The target was a DUF484 family protein from Betaproteobacteria.

Target sequence: MDAKAVAEYLKQHPKFFEDYADVLAEIFVPHPHGGHAIPIAERQILTLRERNADLEGRLRELIANGRDNDAIGEKLHRSTLALFASPDLETTLAVLDHSLKEDFGVPDVAARLWGRVPERSYLPQLAATSSELREWADALAAPACGAEAPFESREWFDNGESLRSFAFLPLRTSHTFGVLALASGDPERYRAGIGTVYLVRLAELASMATARYLPPG

Starting nanobody, numbered sequentially along the chain: QVQLVESGGGLVQAGGSLRLSCAVSGRLSSMTPLGWFRQAPGKEREFVATILWSGKDKLYADSVKGRFTISRDTAKNMVFLQMNSLKIEDTALYYCAVRSIQITGGGIPTIINEYWGQGTQVTVSS

Backbone model:
Amino acid sequence: MDAKAVAEYLKQHPKFFEDYADVLAEIFVPHPHGGHAIPIAERQILTLRERNADLEGRLRELIANGRDNDAIGEKLHRSTLALFASPDLETTLAVLDHSLKEDFGVPDVAARLWGRVPERSYLPQLAATSSELREWADALAAPACGAEAPFESREWFDNGESLRSFAFLPLRTSHTFGVLALASGDPERYRAGIGTVYLVRLAELASMATARYLPPG
Amino acid sequence: QVQLVESGGGLVQAGGSLRLSCAVSGRLSSMTPLGWFRQAPGKEREFVATILWSGKDKLYADSVKGRFTISRDTAKNMVFLQMNSLKIEDTALYYCAVRSIQITGGGIPTIINEYWGQGTQVTVSS
């Protein structure tokens, strides 16, 4: 009698354990965490309790993530309304700064635009950028998070030497015309590998809000 | 409400230097540009230099690049324009200016105010 035949018999005869319930009480198996043998029914209870605890932990995580996503959505909605109310590029950049700092709690913000801008071209955000930075930004598929500020970008911040994490959001339509930089002294705020879904949406919003003041290339 | 007061103008010989000051009262966001502008007699007002209130992002008109430096003193709520190698064509009334945006309880901007100082005269003689 091989083990496969026994296993197949038990699968085909579920009433076996109803008819022979006392056999279950006499079967002893290894404890899942070591030590002496325990009844098979007790082993099943321990396994189910571990699974239930794991599922409850996963459920709590999903609920918390859902609440976090709702809060981000509300902030993005408010920012969209404020950006629609902005009558020019200077106001748009000020509203972006305000929304990022007051609604998203971003401590440090910088921006650079290198597309053509109409006659209000005295904005410091239009200062020259290196070709290396512009090529790097153009190659980004999504917002980039990490500990390093590439090229000259650390110098964009007053307190750049104290900053420990950065998020770079490409500003683009059919082409990349700028970058929005978020920064923090907290190395975990924008660490590499952090989830970037809200940063993608923020980049899209900032791109559309600023692009309307930039003629197509 | 923001108030701007310029000082530091005067008469100087060509090749000389002056430092203009703009004292700022009121609160500005870090991305608010504060700019220096100038107006010579019979000419339109022109851009000279701008700095974000954060202190690091700066832009200069081509006519002053390399000669003028804009900077901010965070301790005194002041912005400076250091003017070196002055030329006769730099003679003008110099203004500082800022735009202040009010954002209401809905996060929507409702009032955009533009503030100008009274100006300080810079005269460059040969």
């Amino acid at each position: 009698m091989d083990a496969k035949a026994v296993a197949e018999y038990l699968k085909q005869h579920p009433k076996f354990f109803e008819d022979y319930a006392d056999v279950l009480a006499e079967i002893f198996v290894p404890h899942p965490h070591g030590g002496h043998a325990i009844p098979i029914a007790e082993r099943q209870i321990l396994t189910l309790r571990e699974r239930n605890a794991d599922l409850e932990g996963r459920l709590r995580e999903l609920i918390a993530n859902g609440r976090d996503n709702d809060a981000i959505g509300e902030k993005l909605h408010r920012s969209t309304l404020a950006l629609f109310a902005s009558p020019d590029l200077e106001t748009t950049l000020a509203v972006l700064d305000h929304s990022l700092k007051e609604d998203f709690g971003v401590p440090d913000v910088a921006a650079r635009l290198w597309g053509r801008v109409p006659e209000r071209s005295y904005l410091p955000q239009l200062a020259a950028t290196s070709s290396e930075l512009r090529e790097w930004a153009d190659a980004l598929a999504a917002p980039a998070c990490g500990a390093e500020a590439p090229f000259e970008s650390r110098e964009w911040f007053d307190n750049g030497e104290s900053l420990r994490s950065f998020a770079f959001l490409p500003l683009r339509t059919s082409h990349t015309f700028g970058v929005l930089a978020l920064a923090s002294g907290d190395p975990e705020r924008y660490r590499a590998g952090i989830g970037t879904v809200y940063l993608v949406r923020l980049a899209e919003l900032a791109s559309m809000a600023t692009a309307r003041y930039l003629p197509p290339g | 409400q923001v108030q701007l007061v310029e000082s530091g103008g005067g008469l100087v010989q060509a090749g000389g230097s002056l430092r203009l000051s703009c004292a700022v009262s009121g609160r500005l966001s870090s991305m608010t540009p504060l700019g220096w502008f100038r107006q010579a007699p019979g000419k339109e007002r022109e851009f000279v230099a701008t700095i974000l209130w954060s202190g690091k992002d700066k832009l200069y008109a081509d006519s002053v690049k390399g000669r003028f430096t804009i900077s901010r003193d965070t301790a005194k709520n002041m912005v400076f324009l250091q003017m070196n190698s002055l030329k006769i064509e730099d003679t003008a009334l110099y203004y500082c200016a800022v735009r202040s945006i009010q954002i209401t309880g809905g996060g929507i901007p409702t009032i955009i105010n533009e503030y100008w100082g009274q100006g300080t005269q810079v005269t460059v003689s040969s």

All structures and binding effects described here were computed, and none should be taken as an experimental finding.

The first design replaced binder Leu59, which lay in CDR2 against Tyr122 and Leu123 of a target loop. Compared with the starting nanobody, which served as the parent sequence, L59P was predicted to reduce affinity. The variant could not be placed reliably on the target. Proline has a shorter reach than leucine and constrains the backbone, and either property may have disturbed the fit.

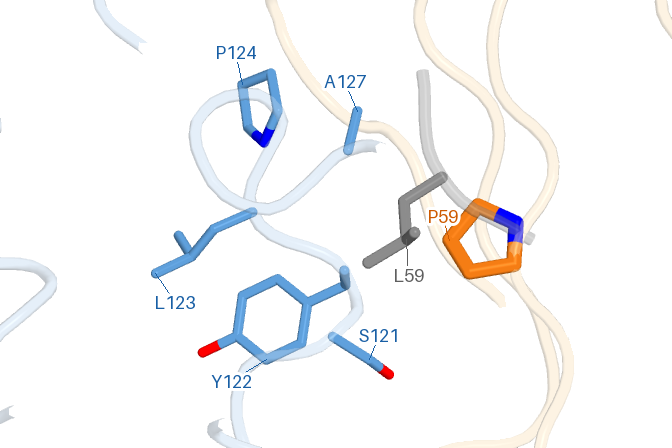
L59P beside target Tyr122 and Leu123, with the old side chain in gray, the new one in orange and target residues in blue. Dashes in these pictures mark polar contacts in a single prediction; only those that persist from model to model count as bonds in the text.

R99L altered a CDR3 arginine that formed salt bridges with target Asp88 and Glu90. In the model, the binder bearing it engaged the target less tightly than the parent sequence did, and no dependable pose emerged. Leucine cannot pair with a carboxylate, which suggested that this acidic patch called for a positive partner.

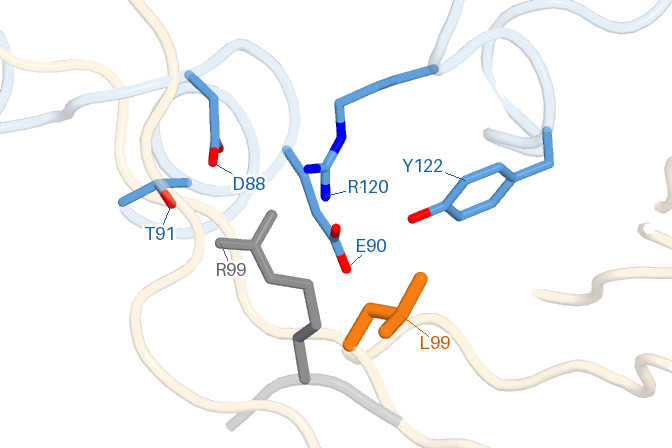
R99L laid onto the earlier pose, near target Asp88 and Glu90.

The next design combined S29G/S30Y/I101T/I108T. In binder CDR1, Ser29 had no steady contact and Ser30 grazed target Lys101, while in CDR3, Ile101 rested on target Thr91 and Ile108 on target Ala82. The variant's predicted affinity sank below that of the parent sequence, and its placement was uncertain. Making both isoleucines smaller and more polar may have weakened their packing, although the CDR1 replacements could also have contributed.

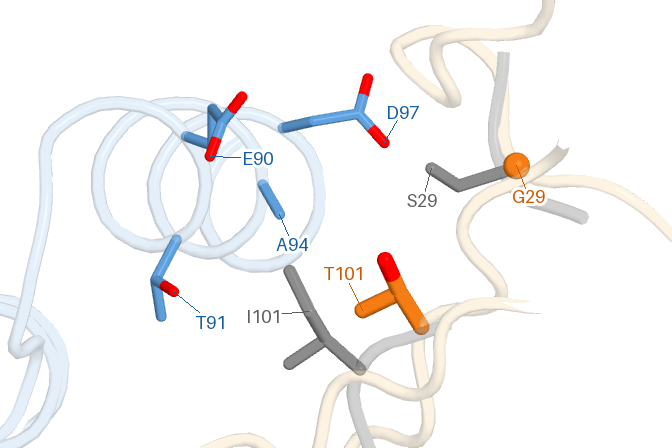
I101T and S29G with target Glu90, Thr91, Ala94 and Asp97.

S30R/L52W/D57L/G107L involved all three CDRs. Binder Leu52 and Asp57 both lay against target Pro124, and Asp57 also formed a salt bridge with target Arg112. Binder Ser30 and Gly107 only brushed target Lys101 and Ala82, respectively. The combination was predicted to reduce affinity and gave no trustworthy complex. Crowding by the larger side chains and loss of a polar partner for Arg112 were plausible causes, but could not be separated.

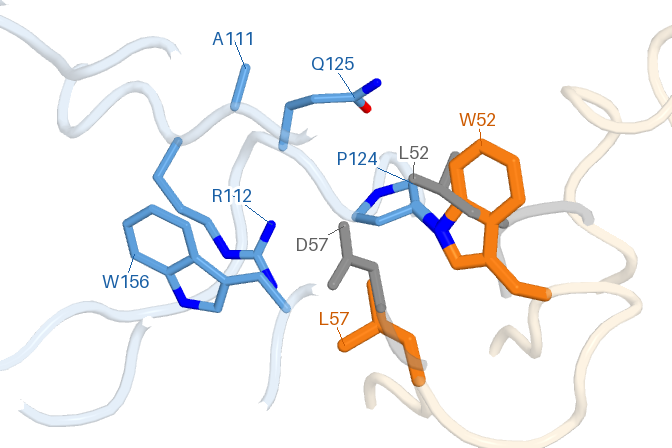
D57L and L52W near target Arg112, Pro124 and Gln125.

P33I replaced a CDR1 proline that touched both Glu90, on a target helix, and target Pro124. The binder bearing it was predicted to engage the target far more tightly than the parent sequence did. Ile33 kept both contacts. Elsewhere, binder Met31 gained packing on target Ala94, framework Arg72 formed a salt bridge with target Asp158, and binder Arg99 gained a hydrogen bond to target Tyr122 while losing its bridge to Asp88. Isoleucine may have filled the space better, or freed the backbone so that the binder could settle. This design became the parent sequence.

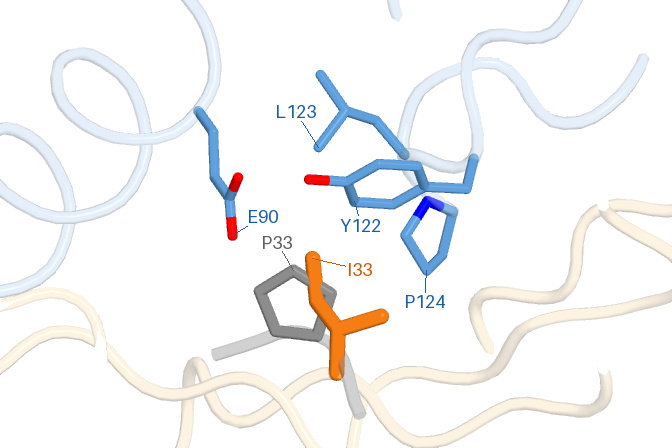
P33I with target Glu90, Tyr122, Leu123 and Pro124.

I112G removed a CDR3 side chain that now made only light contact with target Asp88 and Thr91. The variant's computed affinity sank far below that of the parent sequence. Gly112 had no steady contact, binder Arg99 lost its hold on target Tyr122, and binder Leu59 left target Leu126. New packing by binder Pro109 and Ile111 did not compensate. Ile112 may therefore have mattered chiefly as a support for CDR3.

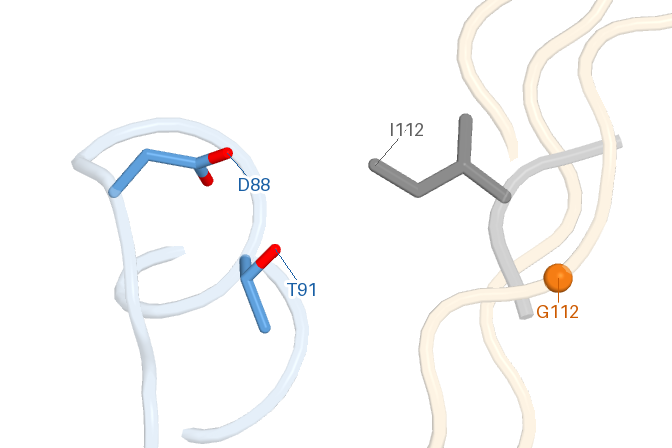
I112G near target Asp88 and Thr91.

L52K/K58R/P109V/I112V changed CDR2 and CDR3 together. Binder Leu52 sat on target Pro124, Lys58 and Ile112 touched the target only lightly, and Pro109 had no steady contact in this parent sequence. The set was predicted to reduce affinity greatly. The pose shifted, Lys52 merely grazed target Asp158, and the other new residues made little or no contact. Binder Met31 lost target Ala94 and Asp97, and Ile33 lost Glu90. A charge in place of the leucine on Pro124 was a possible cause, though it was not tested alone.

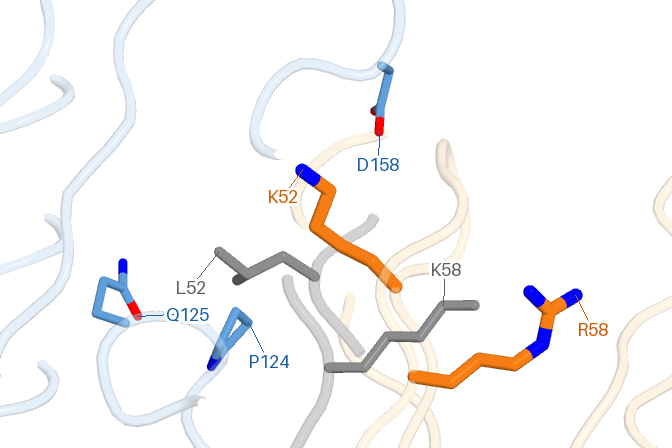
L52K and K58R with target Pro124, Gln125 and Asp158.

L59Y returned to binder Leu59, which by then contacted target Tyr122, Leu123 and Leu126. In the model, this binder engaged the target far less tightly than the parent sequence did, and its position could not be established. A rigid phenol ring was perhaps too large for the space that leucine occupied.

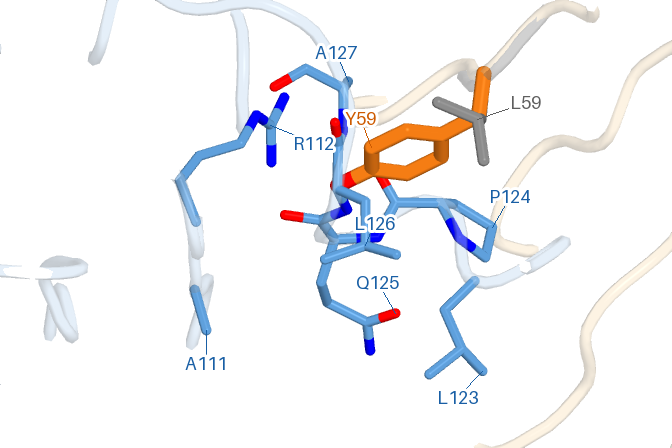
L59Y laid onto the earlier pose, beside target residues Leu123 to Ala127.

L52D altered only the binder leucine resting on target Pro124. The variant's predicted affinity fell far below that of the parent sequence, with no reliable pose. Aspartate is shorter than leucine, and its charge would be costly to bury against a nonpolar proline ring.

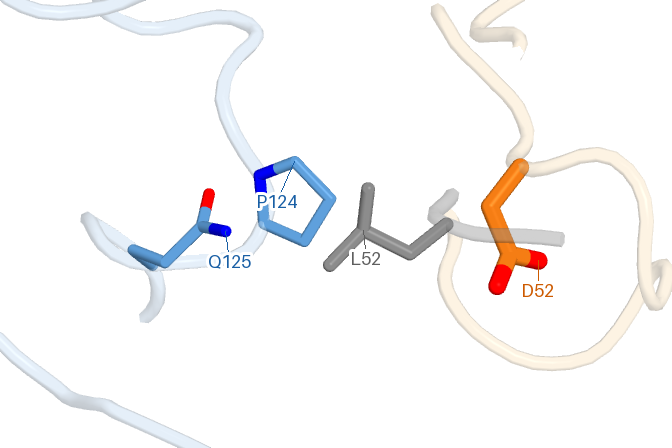
L52D beside target Pro124 and Gln125.

L52V placed a smaller hydrophobic residue at the same contact with target Pro124. Compared with the parent sequence, it was predicted to reduce affinity sharply. Val52 still reached Pro124, but binder Leu59 exchanged target Leu126 for Pro124 and Ala127, and binder Ile101 lost target Glu90. These rearrangements did not clearly account for so large an effect. Hydrophobicity alone seemed insufficient here, and the length and shape of leucine probably mattered too.

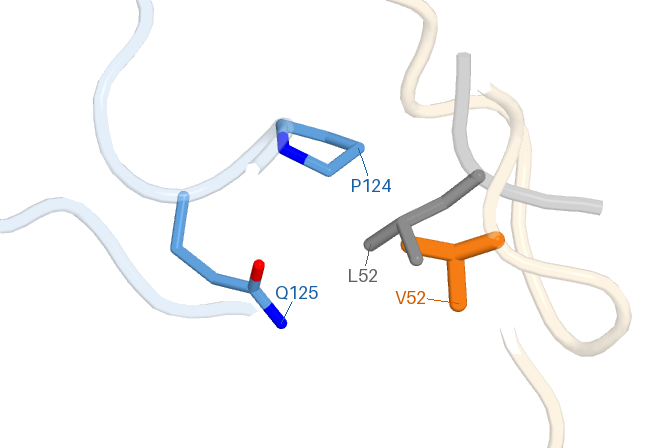
L52V beside target Pro124 and Gln125.

The next design carried L34A/G55S/D57S/Q102D. Binder Leu34 and Gln102 had no steady target contacts, Gly55 brushed target Trp156 and Asp158, and Asp57 paired with target Arg112 and touched Pro124. This binder was predicted to engage the target more tightly than the parent sequence did. Ser57 made a hydrogen bond to Arg112, Ser55 remained peripheral, and Ala34 and Asp102 stayed off the interface. Binder Ser54 gained a hydrogen bond to target Lys101 and Lys56 packed on target Phe157, while Leu59 moved from Leu126 to Ala127 and Met31 lost its packing. The salt bridge to Arg112 thus appeared dispensable, although no single replacement could be credited. All four were carried into the new parent sequence.

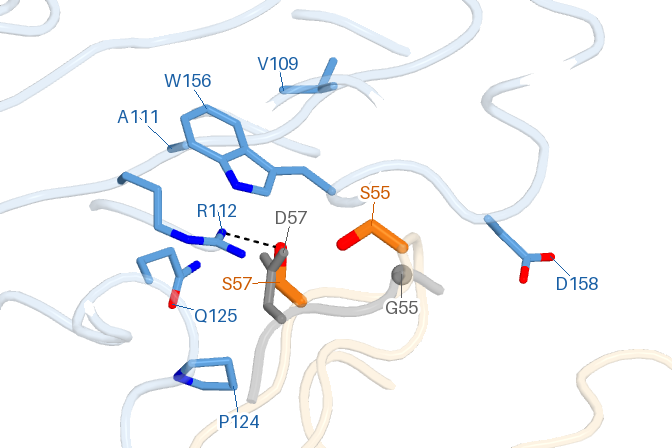
D57S and G55S near target Arg112, Trp156 and Asp158.

L59F replaced the binder leucine that now lay against target Tyr122, Leu123 and Ala127. The variant's modelled affinity sank far below that of the parent sequence. Phe59 packed on target Pro124 instead. Binder Met31 gained contacts, but Lys56 left target Phe157, Ser57 lost its bond to Arg112, and Arg72 lost its bridge to Asp158. Since phenylalanine lacks the hydroxyl of tyrosine, the ring itself seemed to be the obstacle.

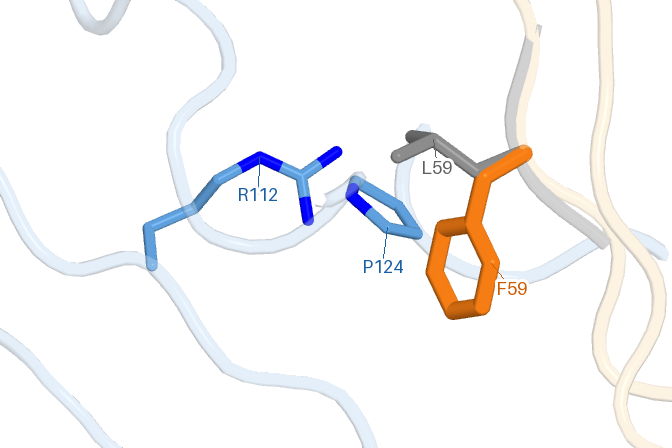
L59F with the old binder laid onto the new pose, near target Arg112 and Pro124.

I111G removed a CDR3 side chain with no steady target contact. Compared with the parent sequence, it was predicted to enhance affinity. Gly111 also stayed clear of the target, but binder Met31 regained target Ala94 and Asp97, and binder Ile101 packed on Glu90. Contacts were lost between binder Thr50 and target Pro124, Ser54 and Lys101, and Ile112 and Thr91. The benefit was presumably indirect, perhaps because glycine let CDR3 bend more favorably. The variant became the parent sequence.

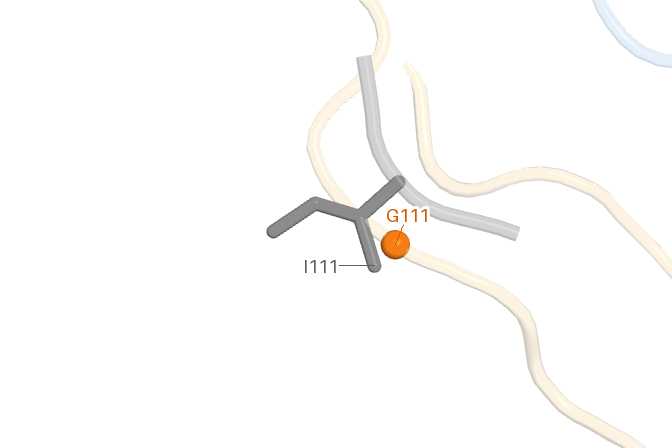
I111G, with no target residue close enough to be drawn.

L59Y was then made in this background, where binder Leu59 still contacted target Tyr122, Leu123 and Ala127. The resulting binder was predicted to engage the target far less tightly than the parent sequence did. It adopted a different pose, with Tyr59 on target Pro124. Taken with the proline and phenylalanine variants, this suggested a site closely matched to the shape of leucine.

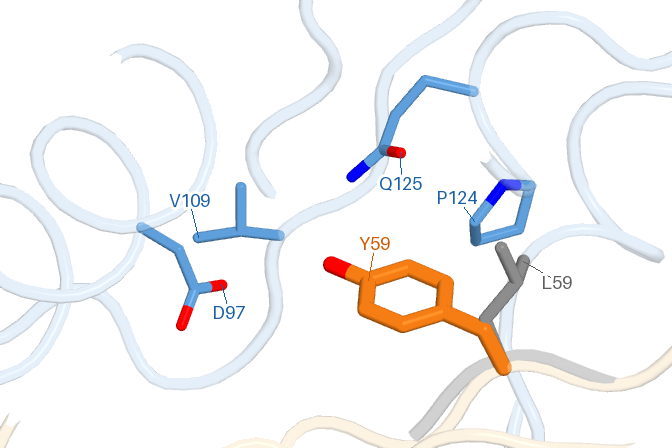
L59Y with the old binder laid onto the new pose, near target Pro124 and Gln125.

K58N changed a CDR2 lysine that only skimmed target Pro124 and Ala127. The variant's predicted affinity stayed about level with that of the parent sequence, which was retained. Asn58 made the same light contacts, while binder Ser57 gained packing on Pro124 and Leu59 on target Leu126. The charge at this peripheral position apparently contributed little.

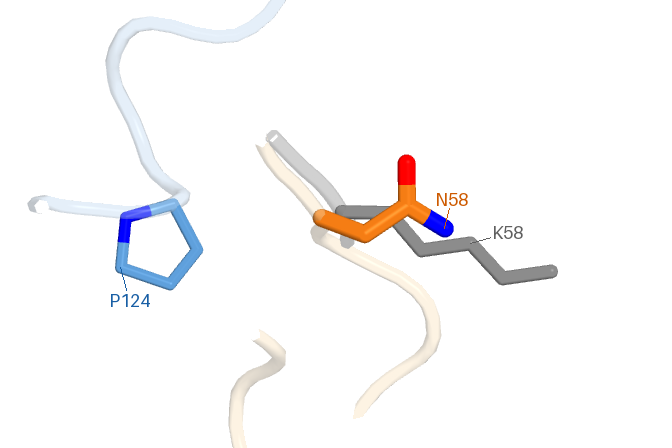
K58N beside target Pro124.

R99K altered the binder arginine that packed against target Glu90 and Tyr122, forming a salt bridge with the former and a hydrogen bond with the latter. It was predicted to roughly preserve affinity and was not carried forward. Lys99 kept both polar interactions, though not the packing on Tyr122, and gains and losses in CDR1 and CDR2 seemed to offset each other. Set against R99L, this implied that a long, positively charged side chain mattered more than arginine in particular.

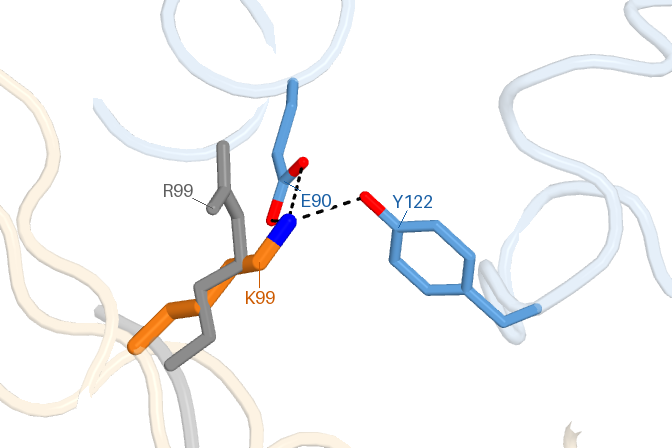
R99K with target Glu90 and Tyr122.

In I51R/S55T/S57G/P109R, binder Ile51 and Ser55 had been marginal contacts, whereas Ser57 bonded to target Arg112 and Pro109 nestled against target Ala85, Thr91 and Val95. In the model, this binder engaged the target less tightly than the parent sequence did. Arg51 and Thr55 remained marginal, Gly57 lost the hydrogen bond, and Arg109 found no steady contact. Binder Ile108 moved from target Ala82 to Leu81, and Thr110 picked up Thr91. Either the lost bond or the vacated nonpolar patch could have explained the decline.

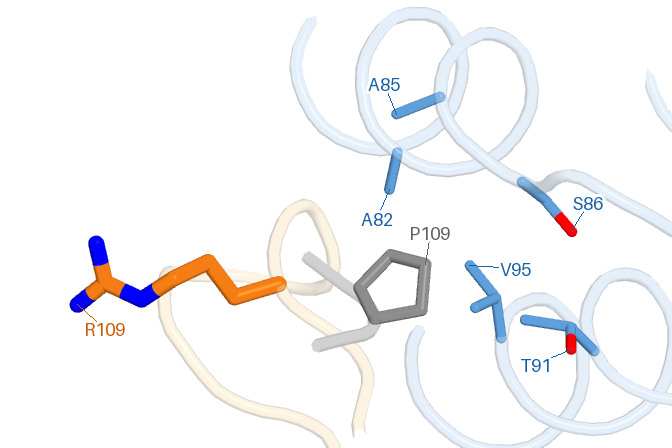
P109R near target Ala85, Thr91 and Val95.

The best design overall carried P33I/L34A/G55S/D57S/Q102D/I111G. Its interface was modelled with confidence, and its predicted affinity was far above that of the starting nanobody.

Final sequence: QVQLVESGGGLVQAGGSLRLSCAVSGRLSSMTIAGWFRQAPGKEREFVATILWSSKSKLYADSVKGRFTISRDTAKNMVFLQMNSLKIEDTALYYCAVRSIDITGGGIPTGINEYWGQGTQVTVSS

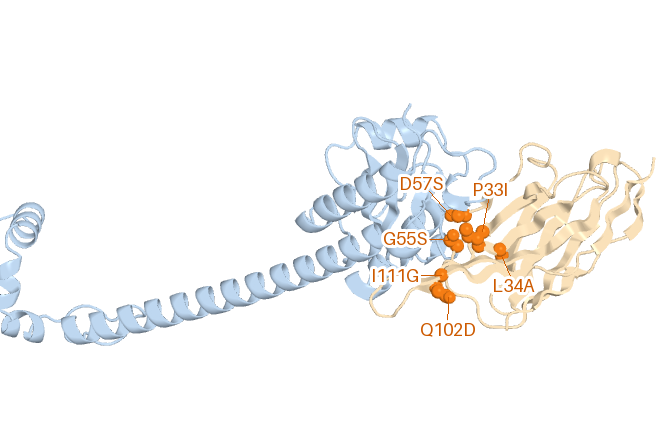
The final complex, with the target in pale blue, the binder in pale orange and the side chains that differ from the start as orange spheres.

The predictions favored closely fitted aliphatic side chains around target Tyr122 to Pro124: isoleucine at binder position 33 and leucine at 52 and 59, with binder Phe47 and Thr50 also contacting Tyr122. They favored arginine or lysine at 99, facing target Glu90. Binder Met31, Ile101, Ile103, Ile108 and Pro109 covered the target's helical surface from Ala82 to His98 with nonpolar side chains, although none was varied alone. At the other edge, serine at 57 sufficed as a partner for target Arg112, while binder Lys56 and Arg72 engaged Trp156 to Asp158. Within CDR3, glycine was favored at 111 but disfavored at 112, so direct contact was a poor guide to which side chains could be spared. The replacements to avoid, by these predictions, were aromatic rings or proline at 59, shorter or charged residues at 52, and a nonpolar residue at 99.